The target, a phosphopantetheine-binding protein from Nocardiopsis, poses a problem of mixed chemistry. The site sets oily and aromatic side chains among polar and acidic ones, so a binder must cover nonpolar surface without depriving polar groups of their partners. The starting design is a helical minibinder of 66 residues. All structures and binding changes here come from a computer model assessing predicted interfaces, and none is measured.

Target sequence: MFDKDDVRTRIVEFLGEIYPDRDDISITLRMTDLDSFGIVQLLLALEEHYDVAVLEEMSRFQGEGLEQFADFFSGIGVDTAPAATE

Starting binder: SSFFELLFILLRIARKFPKEFRELVKKQGGNHEKAERILEEAVKENGSDDEEDLRKILRRLERAFQ

This is the structural model for those sequences.
Amino acid sequence: MFDKDDVRTRIVEFLGEIYPDRDDISITLRMTDLDSFGIVQLLLALEEHYDVAVLEEMSRFQGEGLEQFADFFSGIGVDTAPAATE
Amino acid sequence: SSFFELLFILLRIARKFPKEFRELVKKQGGNHEKAERILEEAVKENGSDDEEDLRKILRRLERAFQ
């Protein structure tokens, strides 16, 4: 659905706004390197920017890395296509 | 464990009370570590099982950032 490089860039930009005092923001961080309140803010910013419902898809995410999350997020529109009946 | 537990609680709050949660984000102004501490304490005191619990958690966060 979305371009992975765009998603990665946008995640880092949003996190930089959420954590302006951190100098280690990069796509290689894990969500547990941050905090749950900051990650919810990231998810809300992504929902608004890309006009998708990421909050209901989060239970399907099976990782903790931001790079893995970016790959997951970029595929959200695609997997709702007609492929799976289950 | 406690990170993803708090994350999913916050996600439920954001879904149930979207306007109130967006205002909370604006008022906390990047003080996310204070918000995380208050969230953790509110979950321990109130639980997080139903909508009333979530509303109490939200109100506690709102009071901390007014």
């Amino acid at each position: 659905m979305f371009d992975k490089d765009d998603v990665r860039t946008r995640i880092v930009e949003f996190l930089g706004e959420i954590y302006p005092d951190r100098d280690d923001i990069s796509i290689t961080l894990r969500m547990t390197d941050l905090d749950s309140f900051g990650i919810v803010q990231l998810l809300l910013a992504l929902e608004e920017h890309y006009d998708v419902a990421v909050l209901e898809e989060m239970s399907r995410f099976q990782g903790e890395g931001l790079e893995q999350f970016a790959d997951f997020f970029s595929g959200i529109g695609v997997d709702t296509a007609p492929a799976a009946t289950e | 464990s406690s990170f993803f537990e708090l994350l999913f609680i916050l996600l439920r709050i954001a879904r149930k009370f979207p306007k109130e949660f967006r205002e909370l984000v604006k008022k906390q102004g990047g003080n996310h570590e204070k918000a995380e501490r208050i969230l953790e304490e509110a979950v321990k005191e109130n639980g997080s099982d139903d909508e009333e619990d979530l509303r109490k958690i939200l109100r506690r966060l709102e009071r901390a950032f007014q």

At each step, a script makes substitutions in the running best binder, and the variant is compared with it.

## Step 1: Positions 4, 6 and 35

Problem. What follows from Phe4Asn/Leu6Phe/Ala35Gly? In the binder's first helix, Phe4 rests on target Glu64 and Leu6 grazes target Ser36. Ala35, in its third helix, lies against target Phe37.

Solution. Predicted affinity is about unchanged, so the starting design stays. Asn4 has no steady partner, while Phe6 and Gly35 only brush the target. Binder Glu36, Leu39 and Leu61 meet target Phe37 as binder Leu24 and Gln28 leave it, so gains may offset losses.

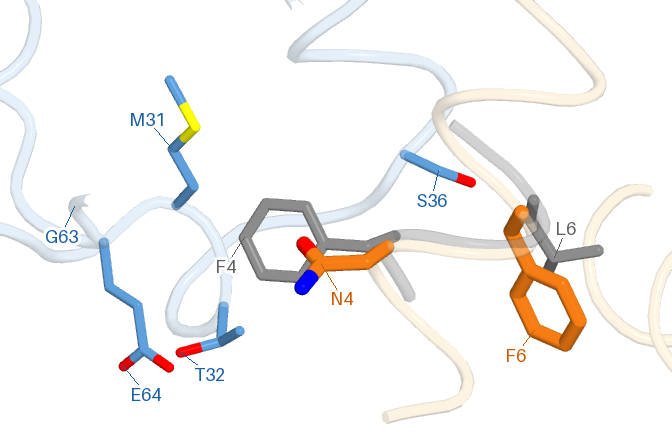
Phe4Asn and Leu6Phe near target Met31, Ser36 and Glu64, with old side chains gray, new ones orange and target residues blue. In every panel, a dashed line is a polar contact in that particular model; the discussion ignores those that don't recur across predictions.

## Step 2: Position 36

Problem. Binder Glu36, in the third helix, hydrogen-bonds to target Ser36 and the backbone of Ser36 and Phe37, but sits near the like charge of target Asp35. How does Glu36Asn fare?

Solution. The variant is predicted to bind about as well, and is not kept. Asn36 simply rests on target Asp35. Relief from repulsion may balance the lost hydrogen bonds, as may new contacts elsewhere, including a salt bridge from binder Arg15 to target Glu47.

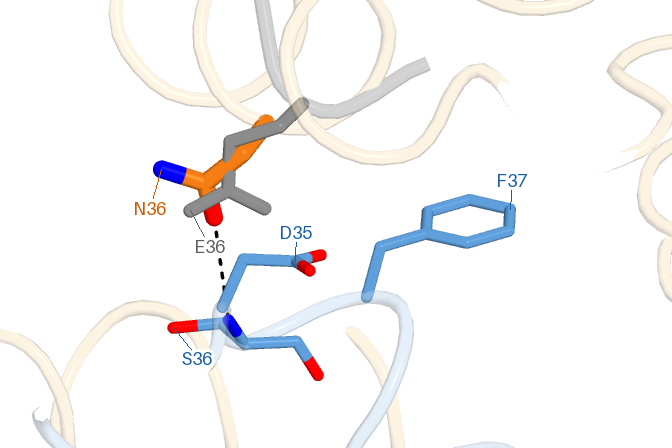
Glu36Asn beside target Asp35, Ser36 and Phe37.

## Step 3: Position 19

Problem. Lys19, in the binder's second helix, has no steady contact with the target. What does Lys19Arg do?

Solution. It is expected to leave affinity much the same, and Lys19 stays. Arginine keeps the positive charge and likewise finds no lasting partner, so the interface probably feels little difference.

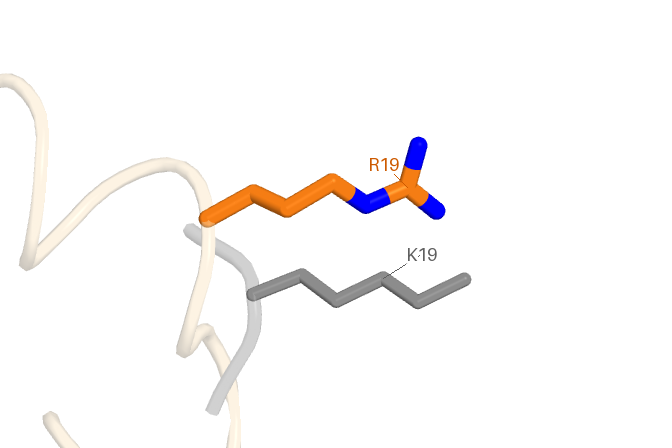
Lys19Arg, with no target residue near enough to be drawn.

## Step 4: Positions 3, 10 and 14

Problem. In the first helix, binder Phe3 covers target Met31, Thr32, Asp35, Ser36 and Ile39. Binder Leu10 meets target Ser36, Phe37 and Val40, and binder Ala14 skims target Leu55. What comes of Phe3Leu/Leu10Ala/Ala14Arg?

Solution. Predicted affinity falls sharply, and the variant is dropped. The model cannot place the binder with confidence, so no new contacts can be described. Shrinking two nonpolar side chains and putting a charge near a leucine could each hurt, but their effects cannot be separated.

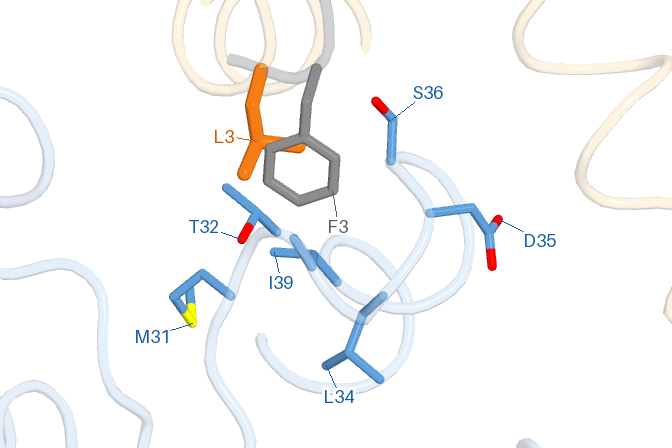
Phe3Leu with target Met31, Thr32, Asp35, Ser36 and Ile39.

## Step 5: Position 25

Problem. Binder Val25, in the second helix, lies against target Phe37 and Gln41. What is the effect of Val25Leu?

Solution. The substitution is expected to enhance affinity, and the variant becomes the running best. Leu25 keeps the same partners, and binder Leu61 now reaches target Phe37 too. Leucine is a little longer than valine and suits a helix better, so it may fill this space more snugly.

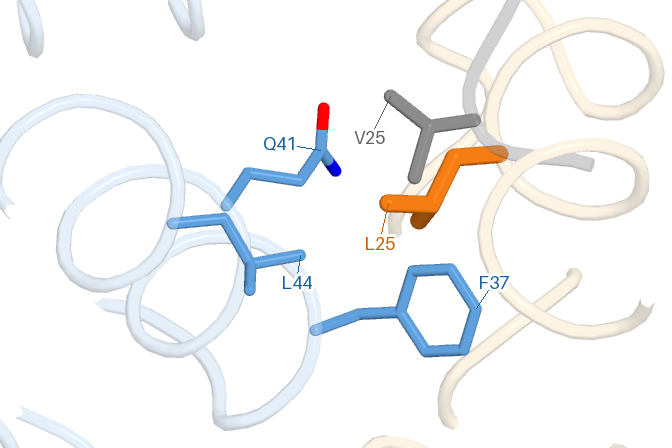
Val25Leu near target Phe37, Gln41 and Leu44.

## Step 6: Position 32

Problem. In the third helix, binder His32 touches target Ile18, Tyr19 and Asp35 and hydrogen-bonds to target Gln41. How does the complex respond to His32Arg?

Solution. Predicted affinity holds about level, and His32 stays. Arg32 still touches target Ile18, Tyr19 and Asp35, adds Phe37 and hydrogen-bonds to the Ile18 backbone, while binder Gln28 takes over the bond to target Gln41. Arginine's flat, hydrogen-donating tip may stand in for the histidine ring.

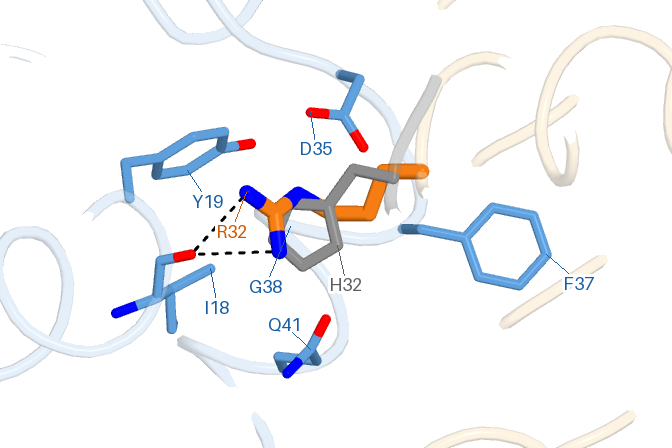
His32Arg among target Ile18, Tyr19, Asp35, Phe37 and Gln41.

## Step 7: Position 21

Problem. Binder Phe21, in the second helix, sits on target Val40 and Leu44. What happens when Phe21Tyr adds a hydroxyl?

Solution. The variant is predicted to bind worse and is set aside. Tyr21 touches the same residues, but their hydrocarbon side chains cannot form hydrogen bonds. The hydroxyl may therefore give up water and receive nothing in return.

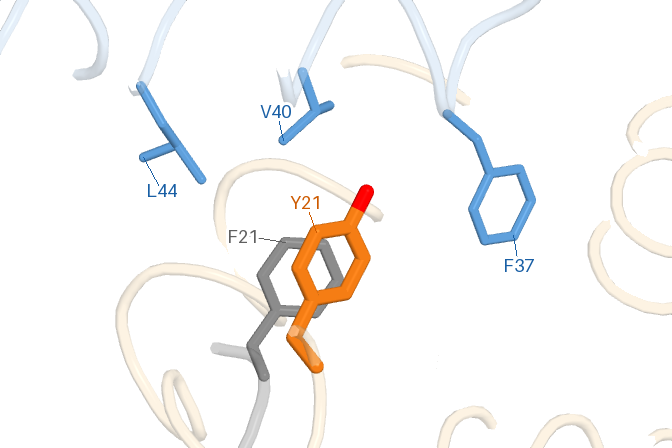
Phe21Tyr against target Phe37, Val40 and Leu44.

## Step 8: Position 6

Problem. Binder Leu6, in the first helix, makes only glancing contact with target Ser36. What does Leu6Ala change?

Solution. It is predicted to destabilize the complex greatly, so Leu6 stays. Ala6 grazes the same serine, and the contacts do not explain the loss. Since phenylalanine was tolerated here among the substitutions of step 1, bulk may help support the binder's own structure.

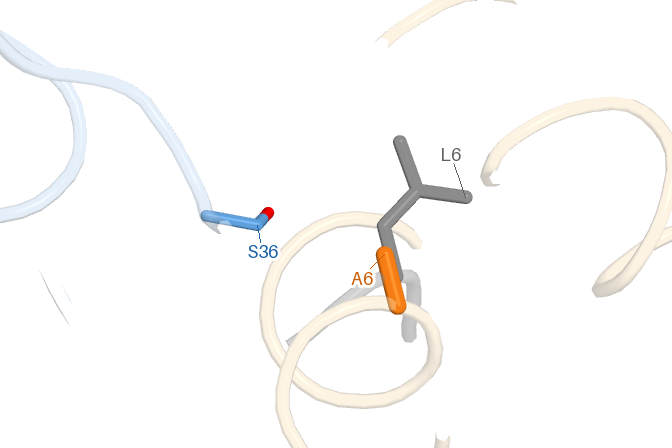
Leu6Ala near target Ser36.

## Step 9: Position 25 again

Problem. Binder Leu25 lies against target Phe37 and Gln41. How does Leu25Trp compare?

Solution. Predicted affinity drops steeply, and leucine is retained. Trp25 keeps both partners and also reaches target Ile18, but binder His32 loses its hydrogen bond to target Gln41. The rigid double ring probably crowds a space that leucine fits, so touching more of the target need not help.

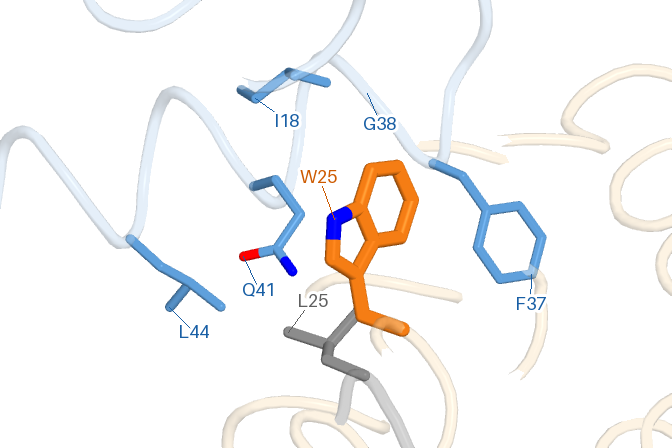
Leu25Trp among target Ile18, Phe37, Gln41 and Leu44.

## Step 10: Position 24

Problem. Next door in the second helix, binder Leu24 touches target Phe37. What does Leu24Trp bring?

Solution. No real change in affinity is predicted, and the running best stands. Trp24 still meets only target Phe37, which gains a contact with binder Glu36 and loses one with binder Leu25. There seems to be room for the ring, but little extra surface for it to cover.

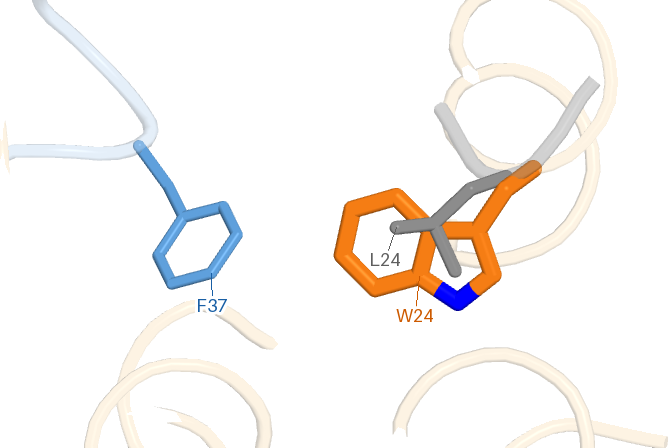
Leu24Trp beside target Phe37.

## Step 11: Positions 11, 15 and 39

Problem. In the first helix, binder Leu11 contacts target Leu43, Leu55 and Met58, and binder Arg15 forms a salt bridge with target Glu56. Binder Leu39, in the third helix, just brushes target Ser36. What results from Leu11Ile/Arg15Val/Leu39His?

Solution. Together they are predicted to stabilize the complex, and all three enter the running best. Ile11 keeps the same partners, Val15 settles on target Leu55, and His39 meets target Phe37. The new packing may outweigh an exposed salt bridge, which water weakens, though no single substitution can be credited.

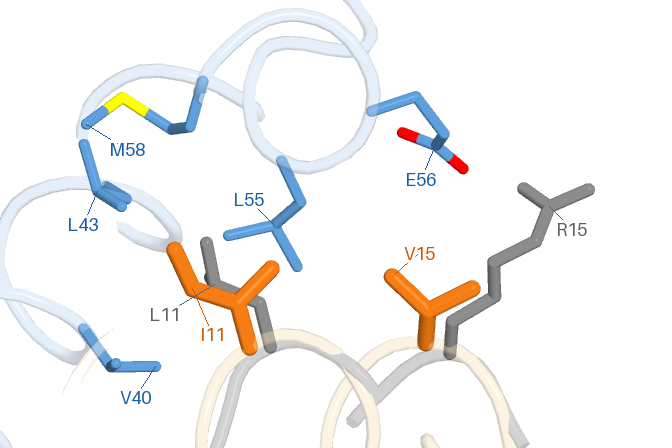
Leu11Ile and Arg15Val near target Leu43, Leu55, Glu56 and Met58.

## Step 12: Positions 7, 10 and 11

Problem. Along the first helix, binder Leu7 touches target Ser36 and Ile39. Binder Leu10 covers target Ser36, Phe37 and Val40, and binder Ile11 meets target Leu43, Leu55 and Met58. How does Leu7Ile/Leu10Lys/Ile11Phe fare?

Solution. The variant is predicted to bind far worse and is discarded. Ile7 adds target Val40, Lys10 hydrogen-bonds to target Ser36, and Phe11 trades target Met58 for Leu44. A charge against nonpolar surface or an oversized ring could be responsible, but this step cannot tell them apart.

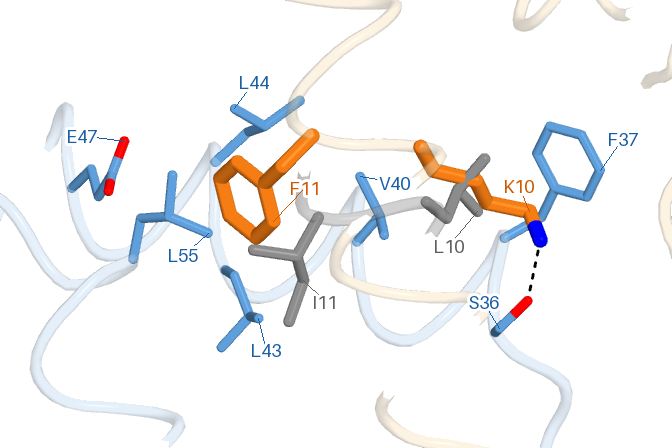
Ile11Phe and Leu10Lys with target Ser36, Phe37, Val40, Leu43, Leu44 and Leu55.

## Step 13: Position 32 again

Problem. Binder His32 now rests on target Tyr19 and Asp35, hydrogen-bonding to Asp35 and the backbone of target Ile18. What follows from His32Gln?

Solution. It is expected to reduce affinity severely, so histidine remains. Gln32 leaves target Ile18 and Tyr19 and hydrogen-bonds to target Ser36, while binder Glu36 loses its bond to that serine's backbone. Histidine and arginine both reach target Ile18 and Tyr19, which suggests that this contact helps set the pose.

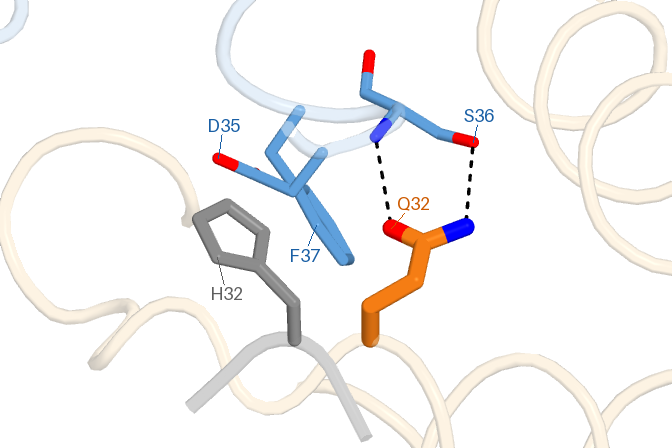
His32Gln near target Asp35, Ser36 and Phe37, with the old binder laid onto the new pose.

## Step 14: Position 28

Problem. Binder Gln28, in the second helix, makes only faint contact with target Gln41. What does Gln28Met do?

Solution. Predicted affinity rises, and Met28 joins the running best. The new side chain lies against target Phe37. Methionine is similar in length to glutamine but nonpolar, and its flexible, sulfur-bearing chain probably suits the aromatic ring better than an amide does.

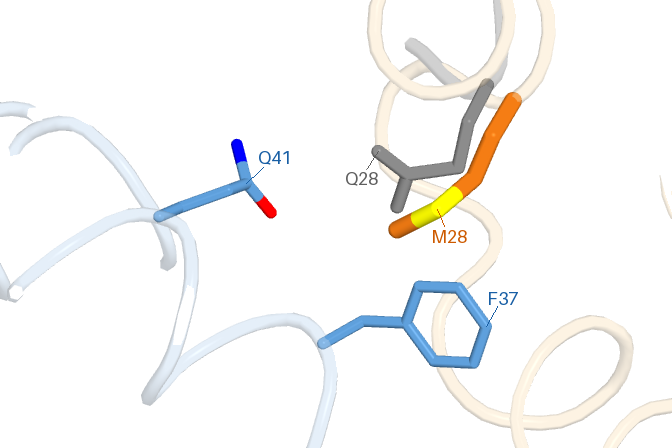
Gln28Met beside target Phe37 and Gln41.

## Step 15: Position 4

Problem. Binder Phe4, in the first helix, rests on target Met31 and Glu64. What is the effect of Phe4Trp?

Solution. The complex is predicted to be about as stable, and Phe4 stays. Trp4 adds target Phe61, while binder Phe3 loses touch with target Ser36. With asparagine also tolerated in the combination of step 1, this position appears to be forgiving.

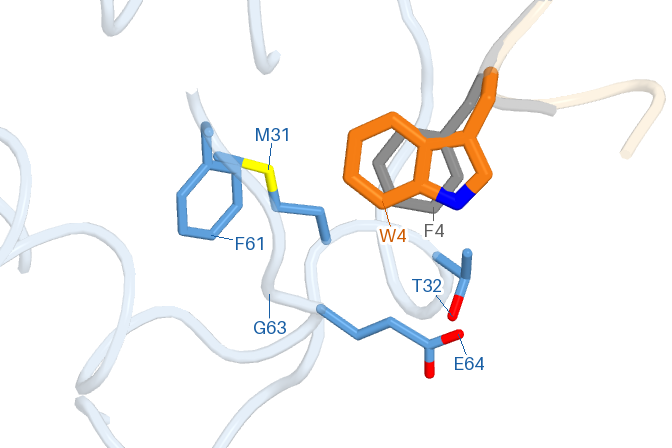
Phe4Trp near target Met31, Phe61 and Glu64.

## Step 16: Position 10

Problem. Binder Leu10 covers target Ser36, Phe37 and Val40. What does Leu10Lys do on its own?

Solution. It is expected to reduce affinity and is not adopted. Lys10 keeps those partners and hydrogen-bonds to target Ser36, but that probably cannot repay the cost of partly burying a charge. The predicted loss is smaller than in step 12, hinting that the other substitutions there also contributed.

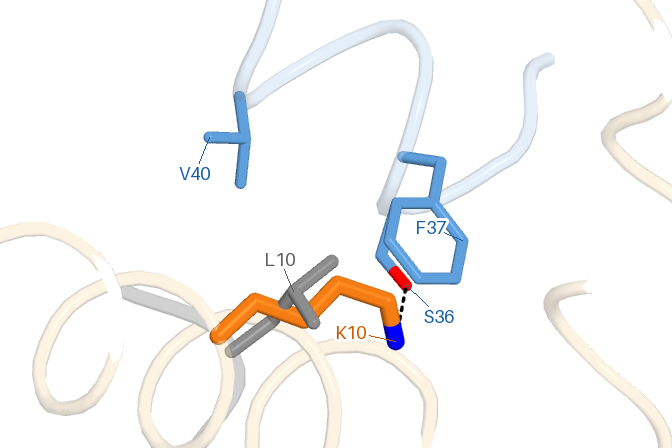
Leu10Lys against target Ser36, Phe37 and Val40.

## Step 17: Positions 10, 25 and 39

Problem. Binder Leu10 lies on target Ser36, Phe37 and Val40, binder Leu25 on target Gln41, and binder His39 on target Phe37. What comes of Leu10His/Leu25Ile/His39Phe?

Solution. Predicted affinity falls a long way, and the running best stands. His10 keeps its partners and hydrogen-bonds to target Ser36, Ile25 touches target Phe37 and Gln41, and Phe39 has no steady contact. A polar group at position 10 is again a suspect, but the other substitutions may share the blame.

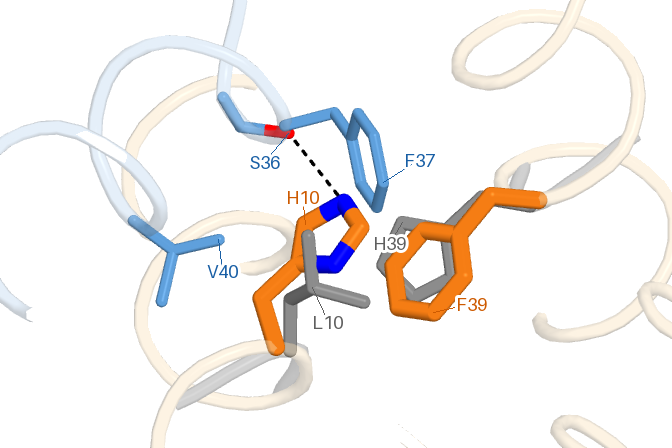
Leu10His and His39Phe near target Ser36, Phe37 and Val40.

## What this target wants

The overall best design comes from step 14 and carries Leu11Ile/Arg15Val/Val25Leu/Gln28Met/Leu39His. It is predicted to bind far better than the start, with a confidently modelled interface.

Final binder: SSFFELLFILIRIAVKFPKEFRELLKKMGGNHEKAERIHEEAVKENGSDDEEDLRKILRRLERAFQ

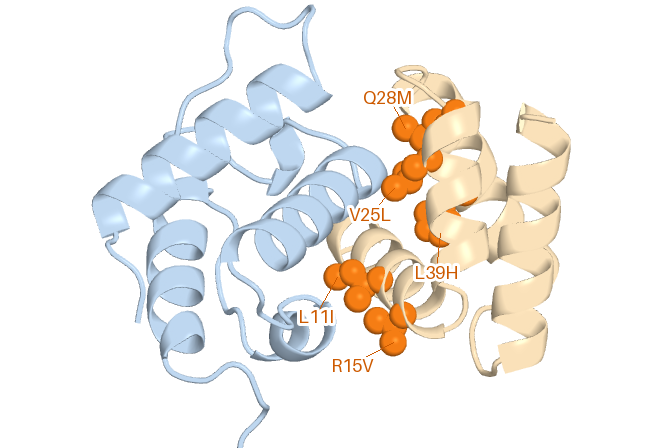
The final complex, with the target pale blue, the binder pale orange and side chains that differ from the start as orange spheres.

The predictions favor a nonpolar first helix. Binder Phe3, Leu7 and Leu10 cover the target from Met31 to Val40, while binder Phe8, Ile11 and Val15 meet the patch formed by target Leu43, Leu55, Met58 and Ser59. Leucine is favored at binder position 10 and bulk at position 6, whereas positions 4, 19 and 24 appear tolerant.

Target Phe37 is the hub, surrounded by binder Leu10, Phe21, Met28, Ala35, His39 and Leu61. Nearby, the predictions favor a plain aromatic ring at binder position 21, leucine at 25 and methionine at 28. At the polar rim, they favor histidine or arginine at position 32, reaching target Tyr19 and Asp35, and accept glutamate or asparagine at 36.

They disfavor a charge at binder position 10, a hydroxyl at 21, tryptophan at 25, alanine at 6 and glutamine at 32. On this target, well-fitted nonpolar packing is predicted to count for more than an added hydrogen bond or sheer size.